User: The target is a CopG family transcriptional regulator from Enterobacterales, possibly a single domain of it.

Target sequence: MSTKTGHTETTSIRNNRIIRRAIIPQKYHHAAKLMAKSLNIPVGEIYDEAVESFLIAPSLDLNDYIRVGRKNNPPKVSFWLDVRVSNKAQTLAELLGITEHEVLLTAIIAYAKKHKFDRVRI

Starting minibinder, 92 residues: MKEELYADVEDQLGDLAEAYRQELEKEYGEKAEEIVRNVFGELYKAFLKRVKEGLDFTLKEFVEATADEVFSKFDNPKLKEIFYRVFEKFIQ

A model of the two together, with the target as the first chain:
Amino acid sequence: MSTKTGHTETTSIRNNRIIRRAIIPQKYHHAAKLMAKSLNIPVGEIYDEAVESFLIAPSLDLNDYIRVGRKNNPPKVSFWLDVRVSNKAQTLAELLGITEHEVLLTAIIAYAKKHKFDRVRI
Amino acid sequence: MKEELYADVEDQLGDLAEAYRQELEKEYGEKAEEIVRNVFGELYKAFLKRVKEGLDFTLKEFVEATADEVFSKFDNPKLKEIFYRVFEKFIQ
Repeated sequence: MSTKTGHTETTSIRNNRIIRRAIIPQKYHHAAKLMAKSLNIPVGEIYDEAVESFLIAPSLDLNDYIRVGRKNNPPKVSFWLDVRVSNKAQTLAELLGITEHEVLLTAIIAYAKKHKFDRVRI
Repeated sequence: MKEELYADVEDQLGDLAEAYRQELEKEYGEKAEEIVRNVFGELYKAFLKRVKEGLDFTLKEFVEATADEVFSKFDNPKLKEIFYRVFEKFIQ
């Protein structure tokens, strides 16, 4: 009997990824890791989804964006983001006059809230 | 499953990259982020190659097998010295 099992060649790793950093709260990052583990994917793919979904209909109101100061930087989380997703986020950032970090952070926090990451027990 | 193993190593590489950036920042300041992007870009290519070959490996085995070749592509030997210092602490 033929079964459809590994549609991918034993790998879920995306080509063309770039390391990105954002000040994601640790509780949200831990929740994202749990979600990724339940899906057998790296956490970067959760963040791909978070950013891509935000970019479908992004706000053009700067008040909707989390702004990051240049001083007193909290710890950052590093993750592997699809380079095409990163490029789209950078393009929006340039249009809005903010940083890519601010676009990524806003998208990821919105995703975390939508998926109730603050209610995940660690 | 190998997918879970590879996802774990990929996530560890991200954590290692941040540790490396923090140490690099002490000497290279704002250039640390560019250096990490370049170094870990090459490490990621090596990672994907081993994944495509179907190999089983931990982070430690991966770094030991590939890092010297990766750093041979960079003219600054201090980058490798800092990397191994960070890596040794990372895996303790």

Where does the binder sit?

Expert: It covers target strands carrying R17 to R21 and V77 to W80, nearby loops, and a patch around K33, P42 and V43. Binder helix 1 supplies most contacts, supported by helix 2. All structures and binding effects discussed here are computed predictions, not measurements.

User: What do A7T, E10R and E33D do together?

Expert: The mutant ranks lower, so the start remains the current lead. Originally, binder A7 rests on target I41 and P42, while binder E10 and E33 pair with target R17 and R21. No reliable pose emerges for the mutant. Arginine facing R17 may be repelled, but no mutation is isolated.

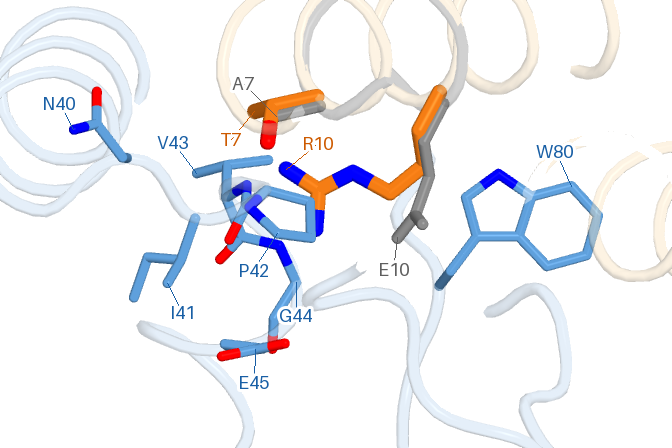
E10R and A7T overlaid on the starting pose near target I41, P42 and W80, with old side chains gray, new ones orange and target residues blue. In every panel, a dashed line is a polar contact in that particular model; the text follows the consensus of the predictions, so the two can differ.

User: And E3K, G14A and Y44R?

Expert: Predicted affinity rises sharply, making this the current lead. Binder position 3 stays peripheral. Where glycine only grazed target S78 and W80, A14 packs against F79 and may also steady helix 1. Binder R44 keeps tyrosine's contacts with target R17 and W80 and adds a hydrogen bond to the R14 backbone, despite R17's like charge. Credit cannot yet be divided.

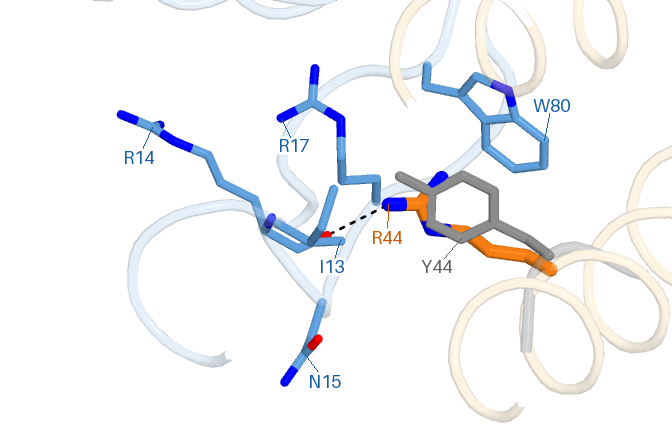
Y44R beside target R14, R17 and W80.

User: How does D11L fare?

Expert: It is far inferior by the score. Binder D11 sits against target P42 and V43, hydrogen-bonding to the V43 backbone. Leucine cannot make that bond and touches target K33 instead. Salt bridges from binder D8 and E10 to target K37 and R17 also disappear, suggesting that aspartate positions this stretch of helix.

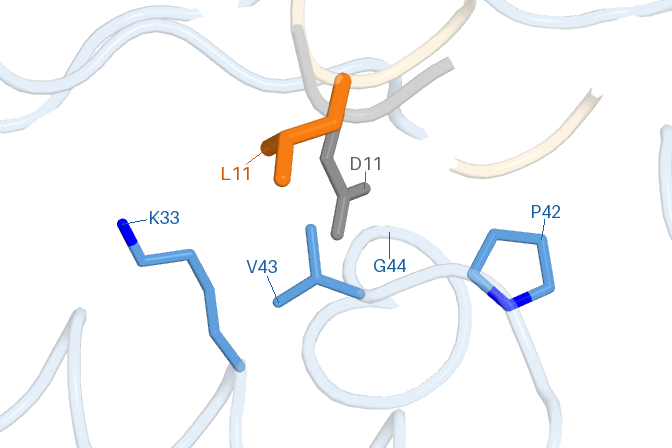
D11L with target K33, P42 and V43.

User: What about D15N, R21P and L48A?

Expert: Predicted affinity falls steeply. In the current lead, binder D15 pairs with target K33, binder R21 lies against target R21, and binder L48 touches target N15. The mutant cannot be placed with confidence. Proline could disrupt helix 1, though the other mutations may contribute.

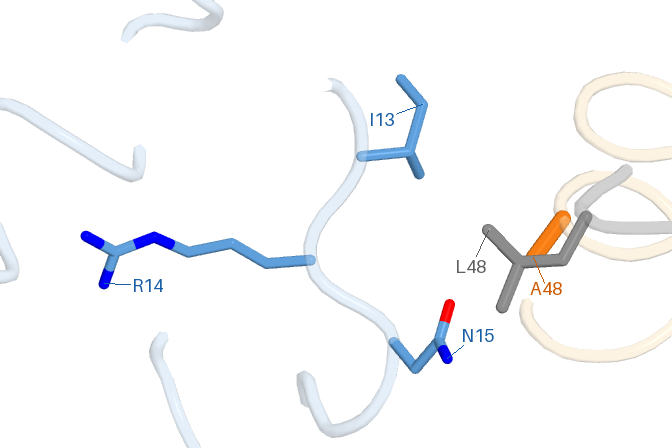
L48A overlaid on the earlier pose near target I13, R14 and N15.

User: And R21F alone?

Expert: This mutant ranks higher and becomes the current lead. The binder's arginine stood close to the positive target R21. Phenylalanine packs against that residue and target I19, plausibly replacing repulsion with nonpolar contact. Binder E25 takes over from E33 in pairing with target R21, while binder A17 and E18 gain contacts with target I19 and K76.

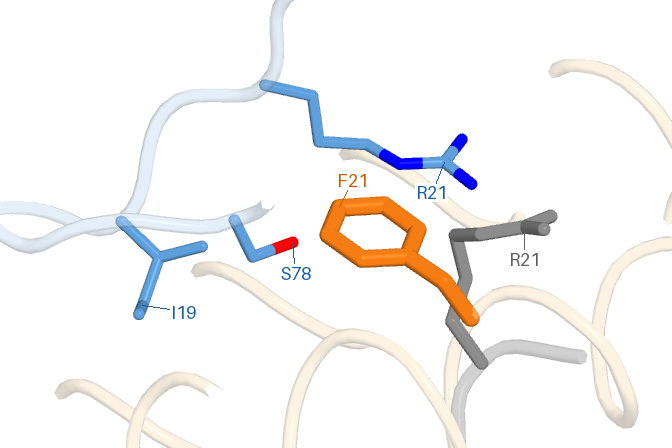
Binder R21F beside target I19, R21 and S78.

User: What happens with K2Q, D11I and L13F?

Expert: Predicted affinity decreases greatly. Binder position 2 makes no lasting contact either way, and F13 engages target W80 more than leucine did. Binder I11 touches target K33, P42 and V43 but lacks the backbone hydrogen bond, and binder E10 loses its backbone bond to W80. Those losses may outweigh the added packing.

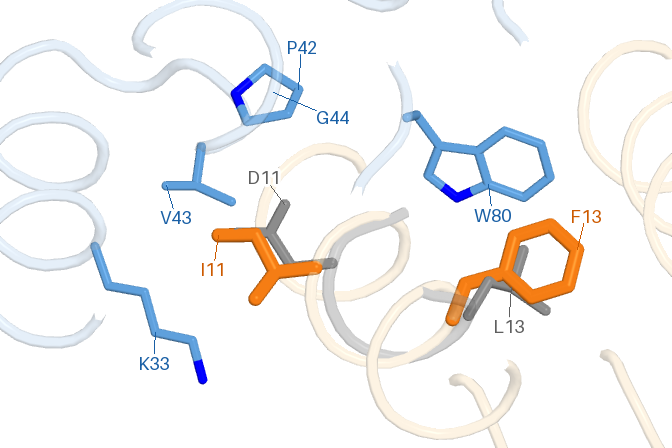
D11I and L13F with target K33, P42, V43 and W80.

User: How about D11M?

Expert: It ranks lower. Methionine still lies against target P42 and V43, but without aspartate's hydrogen bond. Binder A7 and A14 also lose contact with target I41 and F79. Filling the space is apparently not enough.

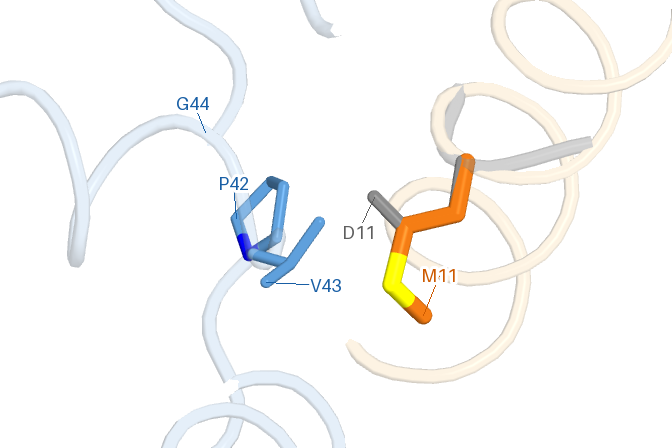
D11M beside target P42, V43 and G44.

User: What does K3T do?

Expert: Predicted affinity is essentially unchanged, and the current lead stays. Lysine only brushes target T8 and N40, and threonine has no consistent partner, so there seems little to lose.

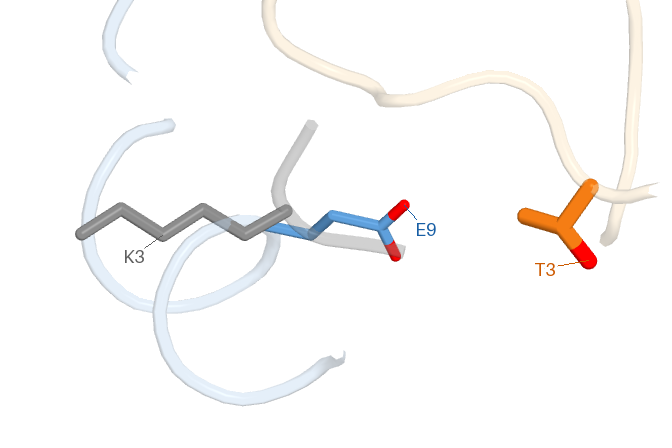
K3T near target E9, with the earlier binder overlaid on the new pose.

User: And A14K, D15I and F40N?

Expert: The mutant ranks far lower. Beforehand, binder A14 and F40 pack against target F79 and W80, and binder D15 pairs with target K33. With no dependable new pose, crowding at position 14, a lost salt bridge and lost aromatic packing are all just possibilities.

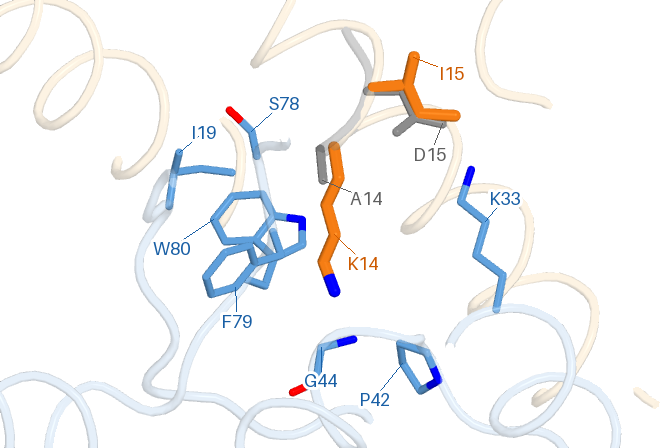
D15I and A14K overlaid on the earlier pose near target K33, F79 and W80.

User: What about K3R?

Expert: It ranks about level and is not carried forward. Unlike the loosely placed lysine, arginine packs against target S12 and hydrogen-bonds to the N40 backbone. These extra contacts at the rim bring no evident benefit.

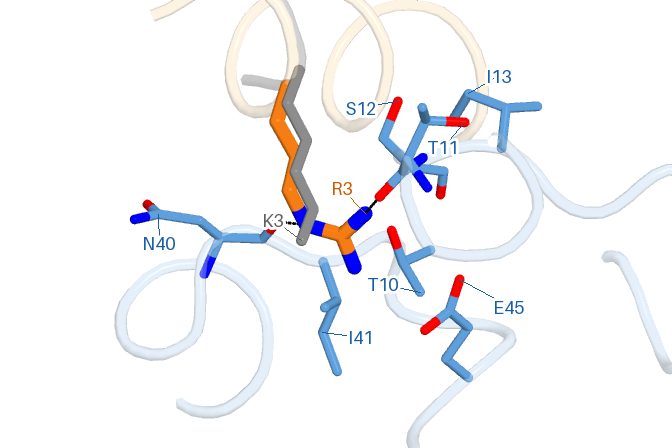
K3R with target S12, N40 and I41.

User: How does E10Y compare?

Expert: Predicted affinity falls. Tyrosine preserves the packing with target P42 and W80 and the backbone bond to W80, but merely leans on R17, where glutamate formed a salt bridge. Binder L13 and A14 gain contact with W80, while binder R44 and L48 lose their links to target R14 and N15. The negative charge probably matters more than added bulk.

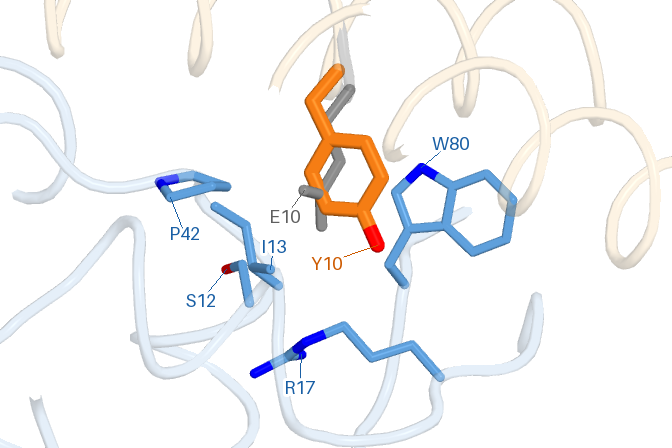
E10Y among target R17, P42 and W80.

User: And D11N, E33D and L48V?

Expert: The mutant is comparable by the score, leaving the current lead in place. Asparagine keeps aspartate's packing and its bond to the target V43 backbone, suggesting that position 11 needs a short polar group more than a charge. Binder D33 loses glutamate's salt bridge to target R20, while binder V48 retains target I13 and N15 and adds R14.

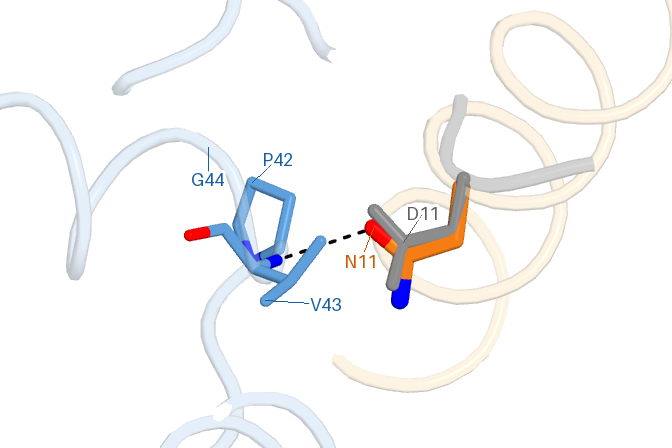
D11N beside target P42, V43 and G44.

User: What does L48S do?

Expert: Predicted affinity holds roughly steady, and leucine stays. Serine trades packing against target I13 and N15 for a hydrogen bond to N15, so this loop seems to accept either kind of partner.

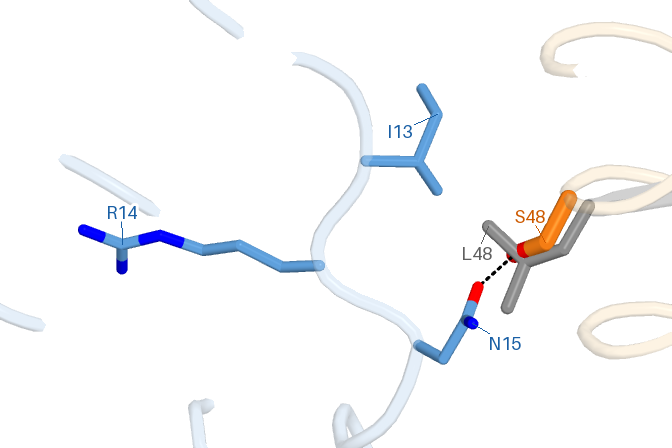
L48S near target I13, R14 and N15.

User: What about the reversal, R44Y?

Expert: It ranks about the same, so arginine is retained. Tyrosine still contacts target R17 and W80, giving up the R14 backbone bond but removing a like charge near R17, effects that may cancel. Binder L13 gains target W80, and binder A14 loses F79. This hints that the earlier large gain owed more to G14A or E3K, though neither is isolated.

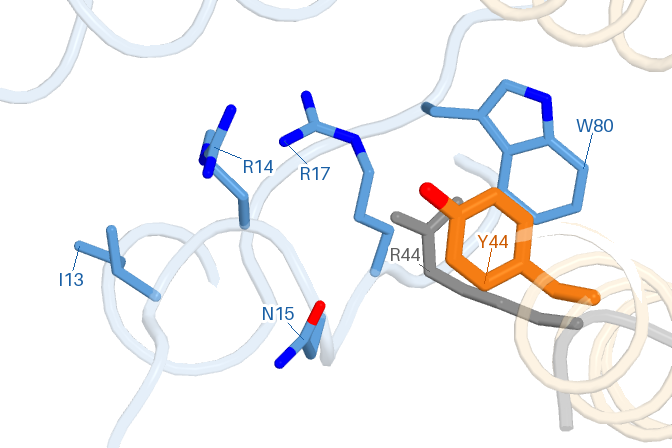
R44Y with target R14, R17 and W80.

User: How do K3N, E10K and E25D fare?

Expert: Predicted affinity decreases sharply. In the current lead, binder K3 is marginal, whereas E10 and E25 pair with target R17 and R21. The mutant has no trustworthy pose. Charge reversal opposite R17 is a likely contributor, consistent with the mutant containing E10R, but shortening E25 could also matter.

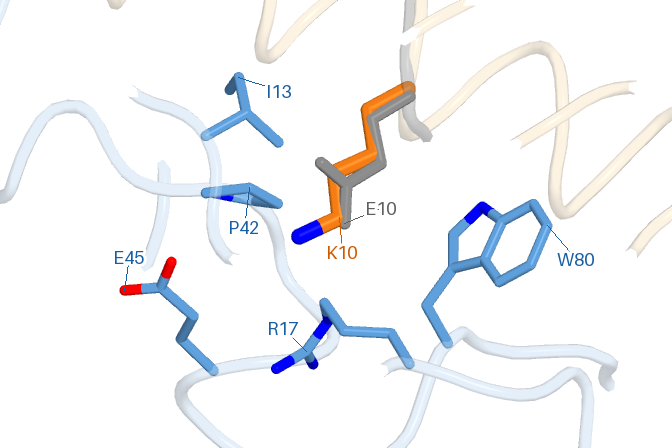
E10K overlaid on the earlier pose near target R17, P42 and W80.

User: And D11E, A14L and L48A?

Expert: This combination is far inferior by the score. Binder E11 leaves target P42 and V43 to pair with K33. Binder L14 spreads beyond target F79 onto I19, S78 and W80, while binder A48 keeps target N15 but loses I13. The pose shifts: helix 2 gains contacts, but binder A7 leaves target I41 and P42, and binder E10 loses its salt bridge to R17. The longer side chains may push helix 1 out of place.

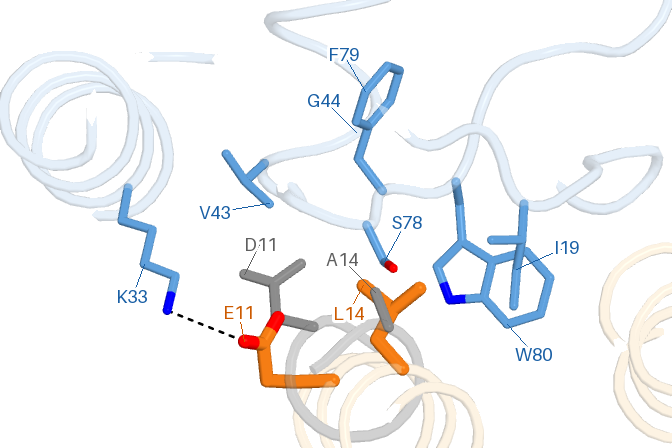
A14L and D11E with target K33, V43, F79 and W80.

User: What happens with A7I?

Expert: Predicted affinity barely moves, and alanine stays. Isoleucine keeps the contacts with target I41 and P42 and also reaches N40, so there appears to be room here but little reward for filling it.

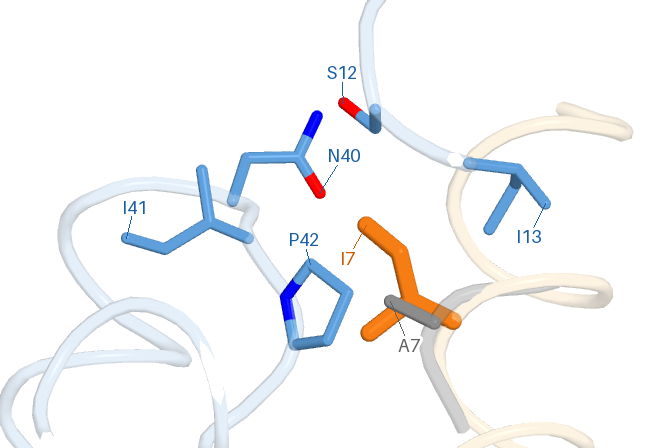
A7I beside target N40, I41 and P42.

User: And L13M, E18K and F21I?

Expert: The mutant ranks lower. Binder M13 packs against target W80, which leucine only skimmed. However, binder E18 had a salt bridge to target R21, a hydrogen bond to S78 and contact with K76, whereas lysine hardly engages that patch. Binder I21 keeps target R21 but loses I19. Either loss could explain the result.

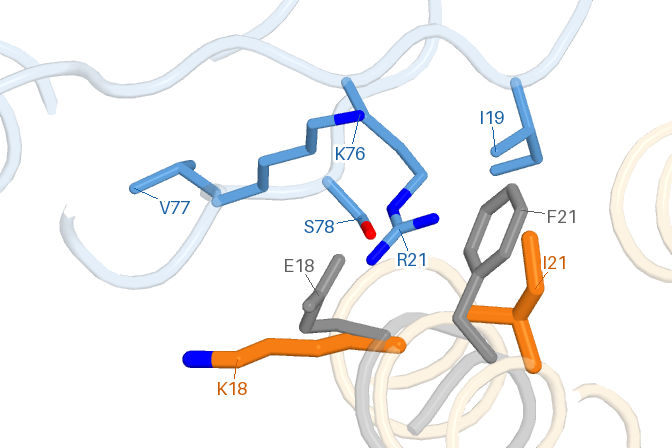
E18K and F21I with target I19, R21, K76 and S78.

User: Which design is best overall?

Expert: The one carrying E3K, G14A, R21F and Y44R. It ranks far higher than the start, with a confidently predicted interface.

Final sequence: MKKELYADVEDQLADLAEAYFQELEKEYGEKAEEIVRNVFGELRKAFLKRVKEGLDFTLKEFVEATADEVFSKFDNPKLKEIFYRVFEKFIQ

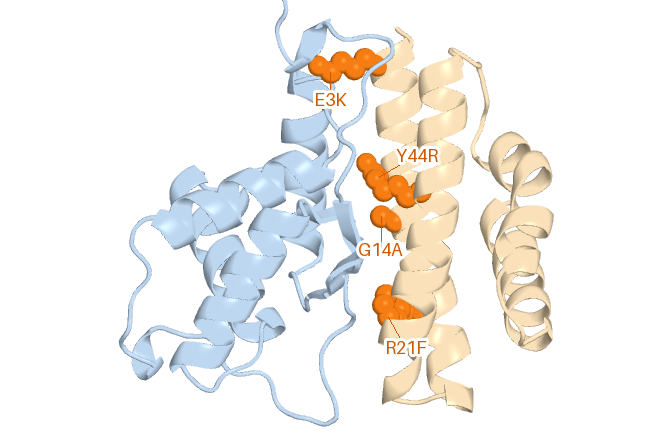
The final complex, with the target pale blue, the binder pale orange and side chains differing from the start as orange spheres.

User: What does this target want from a binder?

Expert: The predictions favor a helix 1 anchored by glutamate at position 10, facing target R17, and by aspartate or asparagine at 11, bonding to the target V43 backbone. They also favor small alanine at 14 against target F79, although that evidence comes from combined mutations, and phenylalanine over arginine at 21, against target I19 and R21.

In the best model, acidic binder residues 15, 18 and 25 meet target K33 and R21, and binder F40 covers target W80, though none is varied alone. Binder positions 3, 7, 44 and 48 appear more tolerant.

The predictions argue against nonpolar or longer side chains at binder position 11 and against losing the acid at 10. More tentatively, they disfavor bulk at 14, positive charge at 18 and proline within helix 1.